Substitutions in a nanobody against a DUF1798 family protein

The target is a DUF1798 family protein from Planococcaceae.

Target sequence: MTVRELSSTLYDECGKCLDRFYEMRELDAVADFYEDVKPYADIWHGKINEWQKESLLYIQQERPKYVHKPQIDTAAEGMTQFFVQSFYKETSKKRFIQTIQAAQYTLQTFIMAIDEKSKKHD

Starting nanobody, numbered sequentially along the chain: EVQLVESGGGLVQPGGSLRLSCAASGRTLSNYNMAWYRQAPGKGRELVAGISDAGSTLYADSVKGRFTISRDNAKNTLYLQMNSLRPEDTAVYYCVASFIGLRLLARLGGGATGYWGQGTLVTVSS

Modelled complex:
Amino acid sequence: MTVRELSSTLYDECGKCLDRFYEMRELDAVADFYEDVKPYADIWHGKINEWQKESLLYIQQERPKYVHKPQIDTAAEGMTQFFVQSFYKETSKKRFIQTIQAAQYTLQTFIMAIDEKSKKHD
Amino acid sequence: EVQLVESGGGLVQPGGSLRLSCAASGRTLSNYNMAWYRQAPGKGRELVAGISDAGSTLYADSVKGRFTISRDNAKNTLYLQMNSLRPEDTAVYYCVASFIGLRLLARLGGGATGYWGQGTLVTVSS
């Protein structure tokens, strides 16, 4: 997957995290770590790690104006945590929502920067 | 909010086939994990088949090899192809949309609280 495709995929999953959190609470559901959470986390932590690596390489080469290493690292750290937190009804709601919104802002800004550079090369 | 309407149920002889449809309105199905549940007379609801938003599928052991779940996101419709039907497949079949994973949905049994349709009756009898 390209860095743009990875960014878009992660943006969409960020949006689903809030919905999952509320559904788990509505159902009063208890996720099993080995059956429910770990298979999900193994997949998505892998995608976050690939995205972080490819994003930093992209930034080093293309030097986009509004996206830098700290924002990439912060978004990766946040997603690593809140993708898992979305399964647990006990997660602190305010911090959870704020972290999701921050990651989505970084991803959206990065996608826009990639698209701007792509137009330049065409 | 999504609204779901099942159709395609009916009376069929053992060994016959039916195709159930679940039409959605209000929202697109592409963001949901989707499932078919059934409830036989006097029994609880059980998950029959599920399909994730990424296209992965899950089937109850009792229907593997006979039933096929699919979705057409362009038509906003979920399908269940039922072949080699047996009398024990007689039930009301329900369409469900949810944001939780298919394995958790299956483990909750009939307790899932996602969006449900009205149901469509399948009767398998000679």
């Amino acid at each position: 997957m390209t860095v743009r495709e990875l960014s878009s995929t992660l943006y969409d999953e960020c949006g689903k995290c809030l919905d999952r959190f509320y559904e788990m609470r509505e159902l009063d559901a208890v996720a099993d770590f080995y059956e429910d959470v770990k298979p999900y986390a193994d997949i998505w932590h892998g995608k976050i790690n690939e995205w972080q690596k490819e994003s930093l390489l992209y930034i080093q080469q293309e030097r986009p104006k509004y996206v830098h290493k700290p924002q990439i690292d912060t978004a990766a750290e946040g997603m690593t945590q809140f993708f898992v937190q979305s399964f647990y009804k006990e997660t602190s709601k305010k911090r959870f929502i704020q972290t999701i919104q921050a990651a989505q802002y970084t991803l959206q800004t990065f996608i826009m920067a990639i698209d701007e550079k792509s137009k330049k090369h065409d | 909010e999504v609204q779901l309407v099942e159709s395609g149920g009916g009376l069929v002889q053992p060994g016959g086939s039916l195709r159930l449809s679940c039409a959605a309105s209000g929202r697109t199905l592409s963001n949901y994990n989707m499932a078919w549940y059934r409830q036989a007379p006097g029994k609880g609801r059980e998950l029959v088949a599920g399909i994730s938003d990424a296209g992965s599928t899950l089937y109850a052991d009792s229907v593997k090899g006979r039933f096929t779940i699919s979705r057409d996101n362009a038509k906003n419709t979920l399908y269940l192809q039922m072949n080699s039907l047996r009398p024990e497949d007689t039930a009301v079949y329900y369409c469900v949309a949810s944001f939780i994973g298919l394995r958790l949905l299956a483990r909750l049994g009939g307790g899932a609280t996602g969006y449900w349709g009205q149901g469509t009756l399948v009767t398998v009898s000679s």

All structures and changes in binding described here are computed predictions, not measurements.

The first step is N33D, at a CDR1 asparagine that has no consistent contact with the target. The substitution is predicted to be damaging, and the starting sequence remains the template, the best design so far. The variant cannot be placed reliably on the target, so no contacts explain the loss.

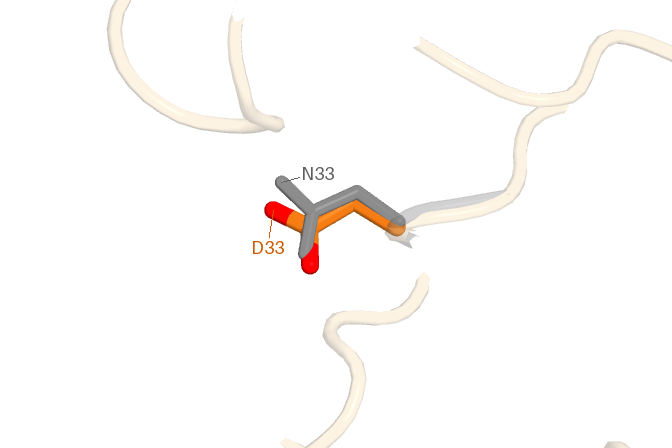
N33D is overlaid on the earlier design's pose, with the old side chain gray and the new one orange; target residues, blue in close-ups, are too distant to appear. In every panel, a dashed line is a polar contact in that particular model; the description keeps to bonds found in a majority of the models.

L104M+R107W alters two CDR3 residues: Leu104 rests against target Met24, and Arg107 forms a salt bridge with target Asp36. The calculation disfavors the pair and finds no dependable binding mode. Tryptophan cannot replace the charge pairing, a plausible cost, although either substitution could be responsible.

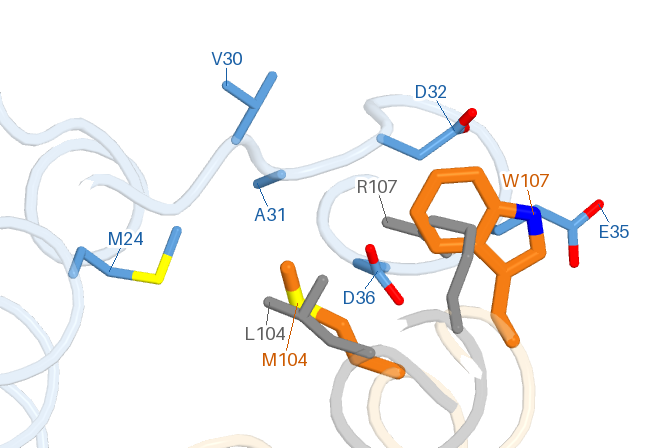
L104M+R107W is shown with target Met24, Val30, Asp32, Glu35 and Asp36.

I100L changes a CDR3 isoleucine lying against target Glu23 and Met24. It is predicted to be advantageous and enters the template. Leu100 touches the same two residues, so the contacts do not explain the gain. Moving the branch one carbon farther from the backbone may simply improve the fit.

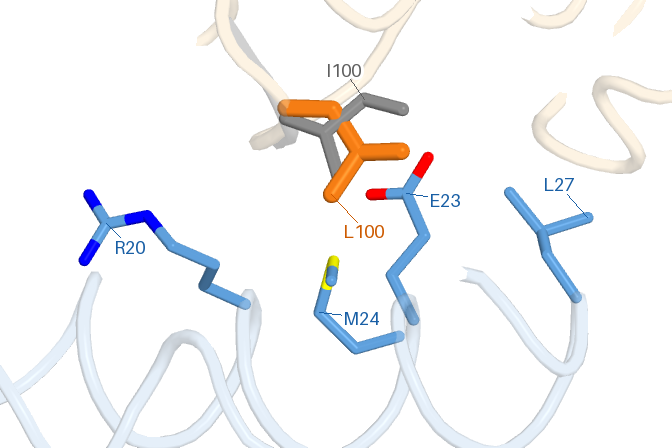
I100L is shown with target Arg20, Glu23, Met24 and Leu27.

N33D returns on the new template, where binder Asn33 still lacks a steady partner. It is predicted to destabilize the complex greatly. The binding geometry is again uncertain, though an added negative charge may be unwelcome near such an acidic target surface.

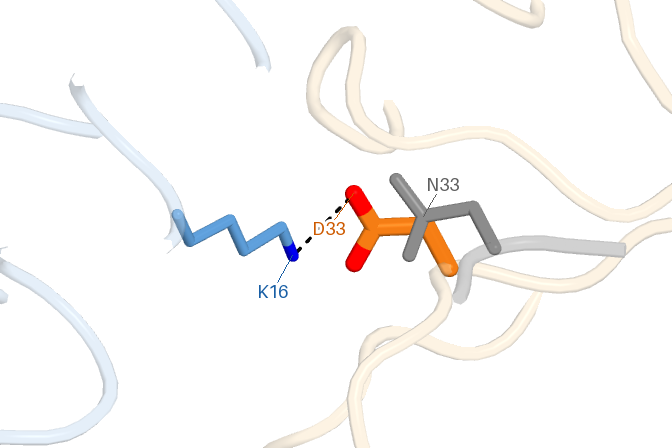
N33D is shown with target Lys16.

G111F puts an aromatic ring on a CDR3 glycine that only grazes target Leu27. The calculation strongly disfavors it. Without a reliable pose the cause is unclear, but a rigid, nonpolar ring may find nowhere suitable to settle.

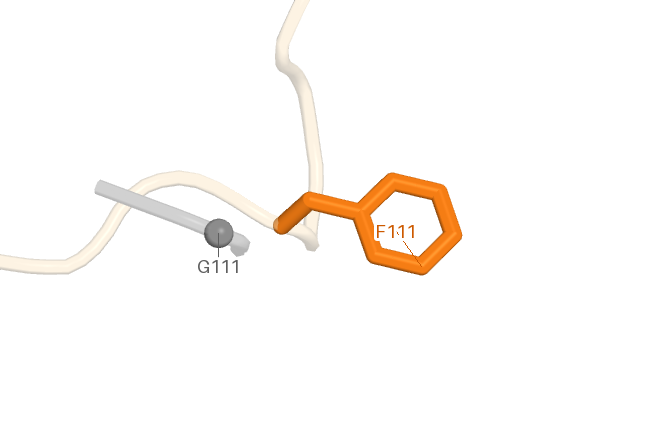
G111F is shown with no target residue near enough to draw.

R107Y replaces the CDR3 arginine, which in this template pairs with both Glu35 and Asp36 of the target. It is predicted to be severely damaging, and no convincing pose emerges. Both aromatic replacements tried here remove the positive charge, suggesting that this acidic patch needs a cationic partner.

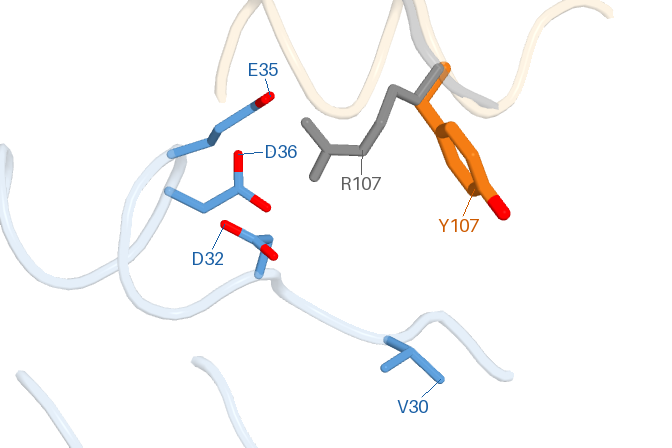
R107Y is overlaid on the earlier design's pose, beside target Val30, Asp32, Glu35 and Asp36.

N31Y enlarges a CDR1 residue that leans on target Lys16. The substitution is predicted to stabilize the complex and is carried forward. Tyr31 keeps that packing, hydrogen-bonds to Lys16 through its own backbone, and adds a hydrogen bond to target Asp19. Tyrosine probably suits this helix because its ring can lie along the lysine's carbon chain while its hydroxyl reaches a polar neighbor.

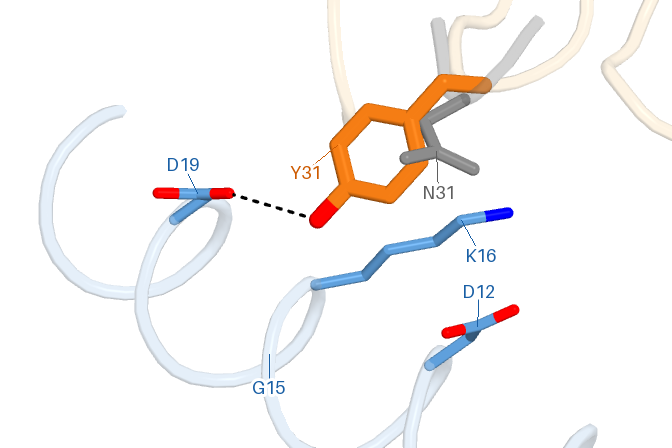
N31Y is shown with target Asp12, Gly15, Lys16 and Asp19.

The next step, G114Y, adds a side chain where CDR3 only brushes target Glu23. It is favored by the calculation and joins the template. Tyr114 hydrogen-bonds to the backbone of target Tyr22 and lies against target Glu26. Meanwhile, binder Arg107 loses its bridge to target Glu35, and binder Thr113 loosens from target Leu27. The surface covered by the new ring apparently outweighs those losses.

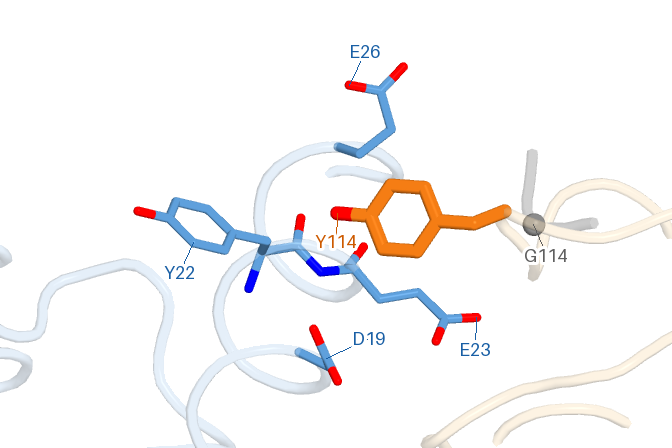
G114Y is shown with target Asp19, Tyr22, Glu23 and Glu26.

R103K exchanges a CDR3 arginine that forms a salt bridge with target Glu35. It is predicted to be tolerated, with essentially no change, and the template keeps arginine. Lys103 makes the same bridge, so either positive group seems adequate.

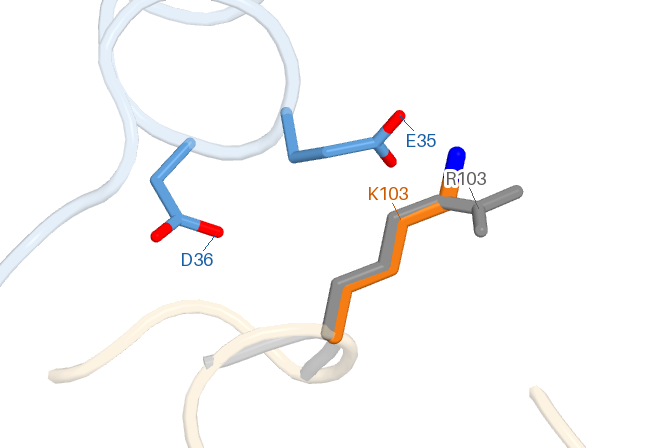
R103K is shown with target Glu35 and Asp36.

F99Y adds a hydroxyl to CDR3 Phe99, which nestles against target Lys16, Asp19 and Arg20 while its backbone hydrogen-bonds to target Arg20 and Glu23. The substitution is predicted to destabilize the complex. Tyr99 retains the backbone bonds but loses the packing against Lys16, perhaps because the ring shifts to accommodate the hydroxyl. Even charged residues can offer a nonpolar surface through their carbon chains.

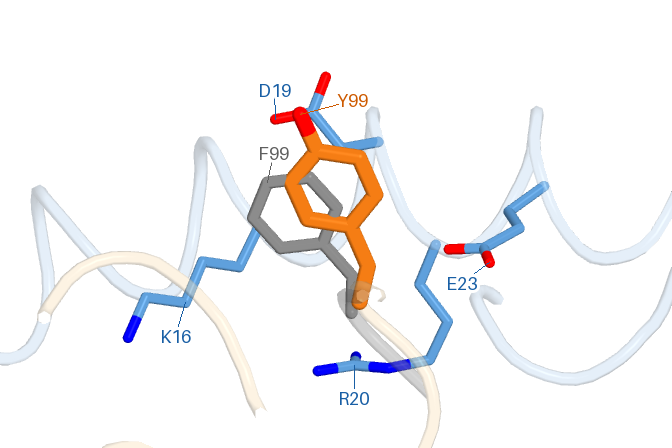
F99Y is shown with target Lys16, Asp19, Arg20 and Glu23.

In S98E+L108F, both sites belong to CDR3: Ser98 hydrogen-bonds to target Glu23, and Leu108 contacts Ala29 in a target loop. The pair is strongly disfavored by the calculation, and its placement is unresolved. Glutamate could repel Glu23 and phenylalanine could crowd the loop, but this step cannot separate the two effects.

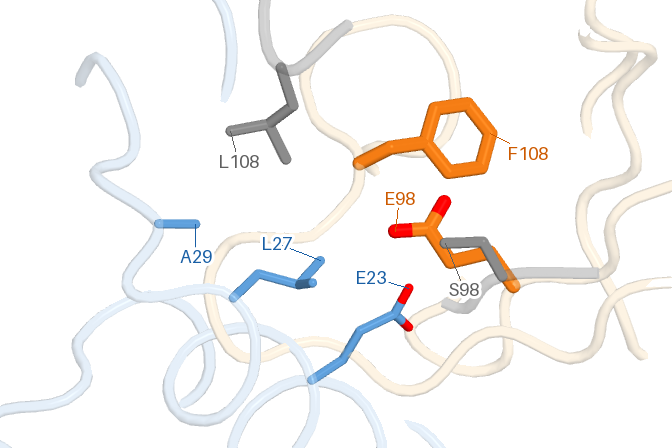
S98E+L108F is overlaid on the earlier design's pose, beside target Glu23, Leu27 and Ala29.

L100A+T113I shortens the CDR3 leucine that covers target Glu23 and Met24, and replaces a threonine in the same loop that lightly touches target Glu23 and Leu27. The combination is predicted to be highly damaging. Ala100 makes a backbone hydrogen bond to Glu23 but loses the leucine's packing, while Ile113 merely skims Leu27. Binder Phe99 also trades packing against target Lys16 for Glu23. Lost nonpolar contact at position 100 is a likely cause, though neither substitution is tested alone.

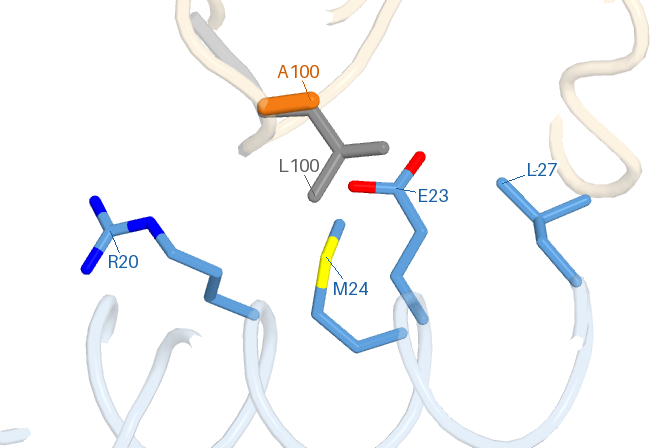
L100A is shown with target Arg20, Glu23, Met24 and Leu27.

D53N+G111P spans two loops. CDR2 Asp53 forms a salt bridge with target Lys16 but sits near the like charge of target Glu13, while CDR3 Gly111 just reaches target Leu27. A large destabilization of the complex is predicted. Asn53 scarcely meets Lys16, and Pro111 makes only glancing contact with target Glu23 and Leu27. The bridge may be worth more than the relief from repulsion, or proline may strain CDR3.

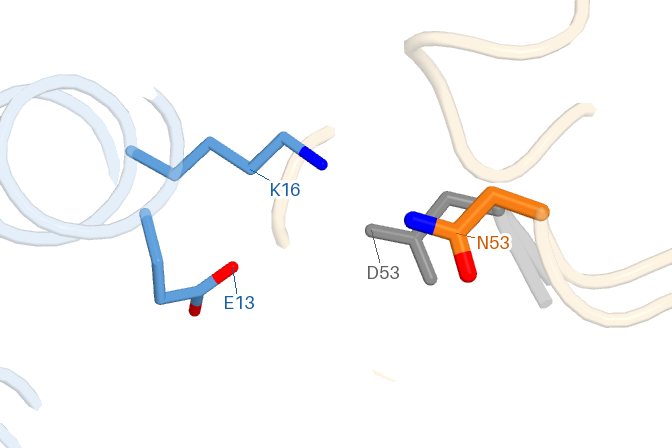
D53N is shown with target Glu13 and Lys16.

L104Y+T113I changes the CDR3 leucine resting on target Met24 and the threonine at the edge of target Glu23 and Leu27. The calculation heavily disfavors this pair and yields no trustworthy pose. Tyrosine may be too bulky beside Met24, but T113I appears in two strongly disfavored pairs and could share the blame.

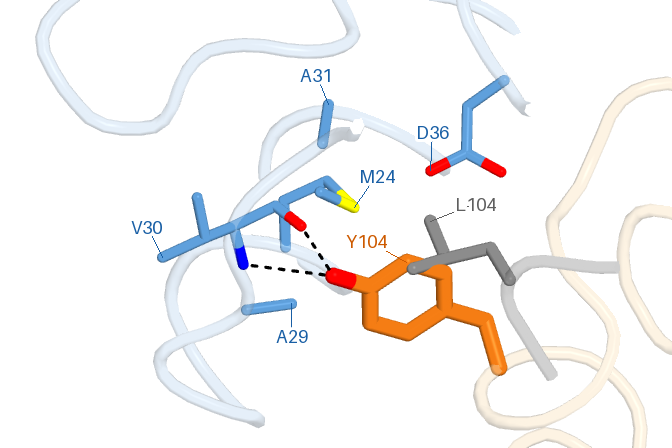
L104Y is shown with target Met24, Ala29, Val30, Ala31 and Asp36.

G111R+T113L replaces two loosely engaged CDR3 residues: both graze target Leu27, and Thr113 also brushes target Glu23. The pair is predicted to be advantageous, and both substitutions enter the template. Arg111 hydrogen-bonds to the backbone of target Leu27 and Asp28, while Leu113 touches Leu27 only lightly. Unlike phenylalanine or proline, arginine has a flexible side chain that donates hydrogen bonds, which may suit backbone carbonyls where the helix ends. Its contribution cannot, however, be separated from that of Leu113.

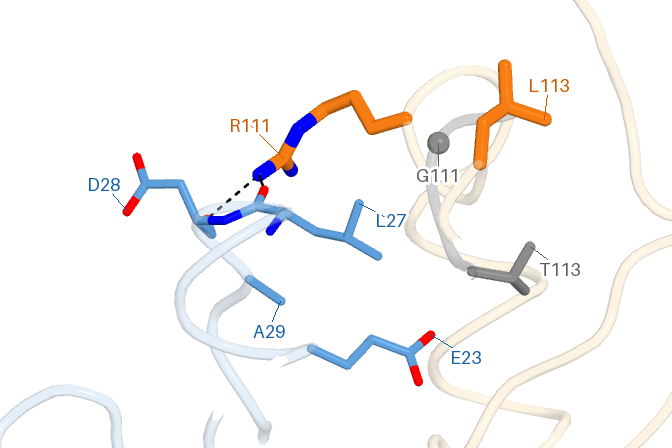
G111R+T113L is shown with target Glu23, Leu27, Asp28 and Ala29.

Y114G removes the CDR3 ring that now lies across target Glu23, Glu26 and Leu27. The substitution is predicted to destabilize the complex sharply. Gly114 hardly reaches Glu23. Binder Leu113 gains packing against Glu26 and Leu27, as does binder Arg103 against target Glu35, but binder Leu104, Leu108 and Arg111 lose contacts with target Asp36, Ala29 and Asp28, respectively. The tyrosine therefore seems both to cover the helix and to help position the rest of CDR3.

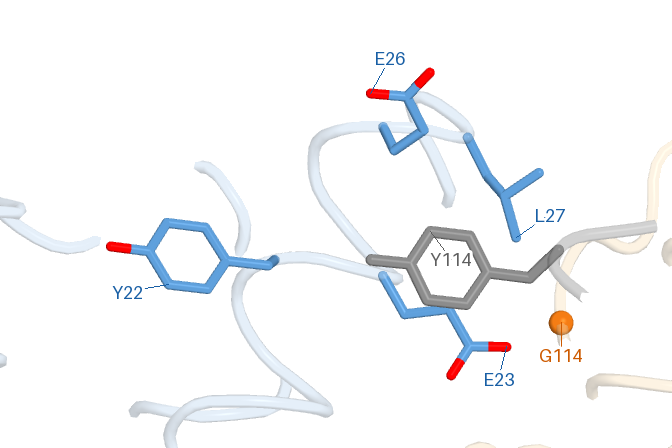
Y114G is shown with target Tyr22, Glu23, Glu26 and Leu27.

The best design overall carries N31Y+I100L+G111R+T113L+G114Y. The calculation strongly favors it over the starting nanobody, and its interface is modelled with confidence.

Final sequence: EVQLVESGGGLVQPGGSLRLSCAASGRTLSYYNMAWYRQAPGKGRELVAGISDAGSTLYADSVKGRFTISRDNAKNTLYLQMNSLRPEDTAVYYCVASFLGLRLLARLGGRALYYWGQGTLVTVSS

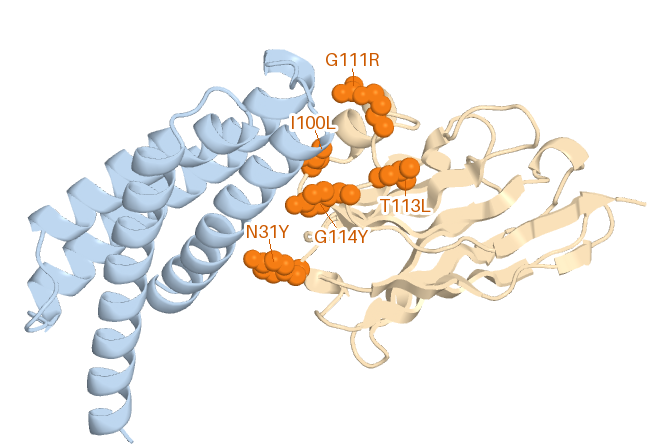
The final complex is shown with the target pale blue, the binder pale orange, and the side chains that differ from the start as orange spheres.

Against this largely acidic site, the predictions favor a binder whose CDR3 combines close packing with well-placed positive charges. The packing comes from binder Phe99 on target Lys16, Asp19 and Arg20, leucines at 100 and 104 on target Met24, Leu108 on target Ala29, and Tyr114 across target Glu23, Glu26 and Leu27. Around these, they favor Arg107 paired with target Asp36, a small hydrogen-bonding residue at 98 facing Glu23, and Arg111 reaching the target backbone, accompanied by Leu113. Position 103 accepts arginine or lysine. Outside CDR3, binder Tyr31 and Asp53 engage target Lys16 through packing and charge.

The predictions disfavor aspartate at binder position 33, tyrosine at 99 or 107, phenylalanine at 111, and glycine at 114. With less certainty, because the substitutions come in pairs, they also argue against an acid at 98, shrinking 100, neutralizing 53, replacing the leucines at 104 and 108, and placing proline at 111 or isoleucine at 113.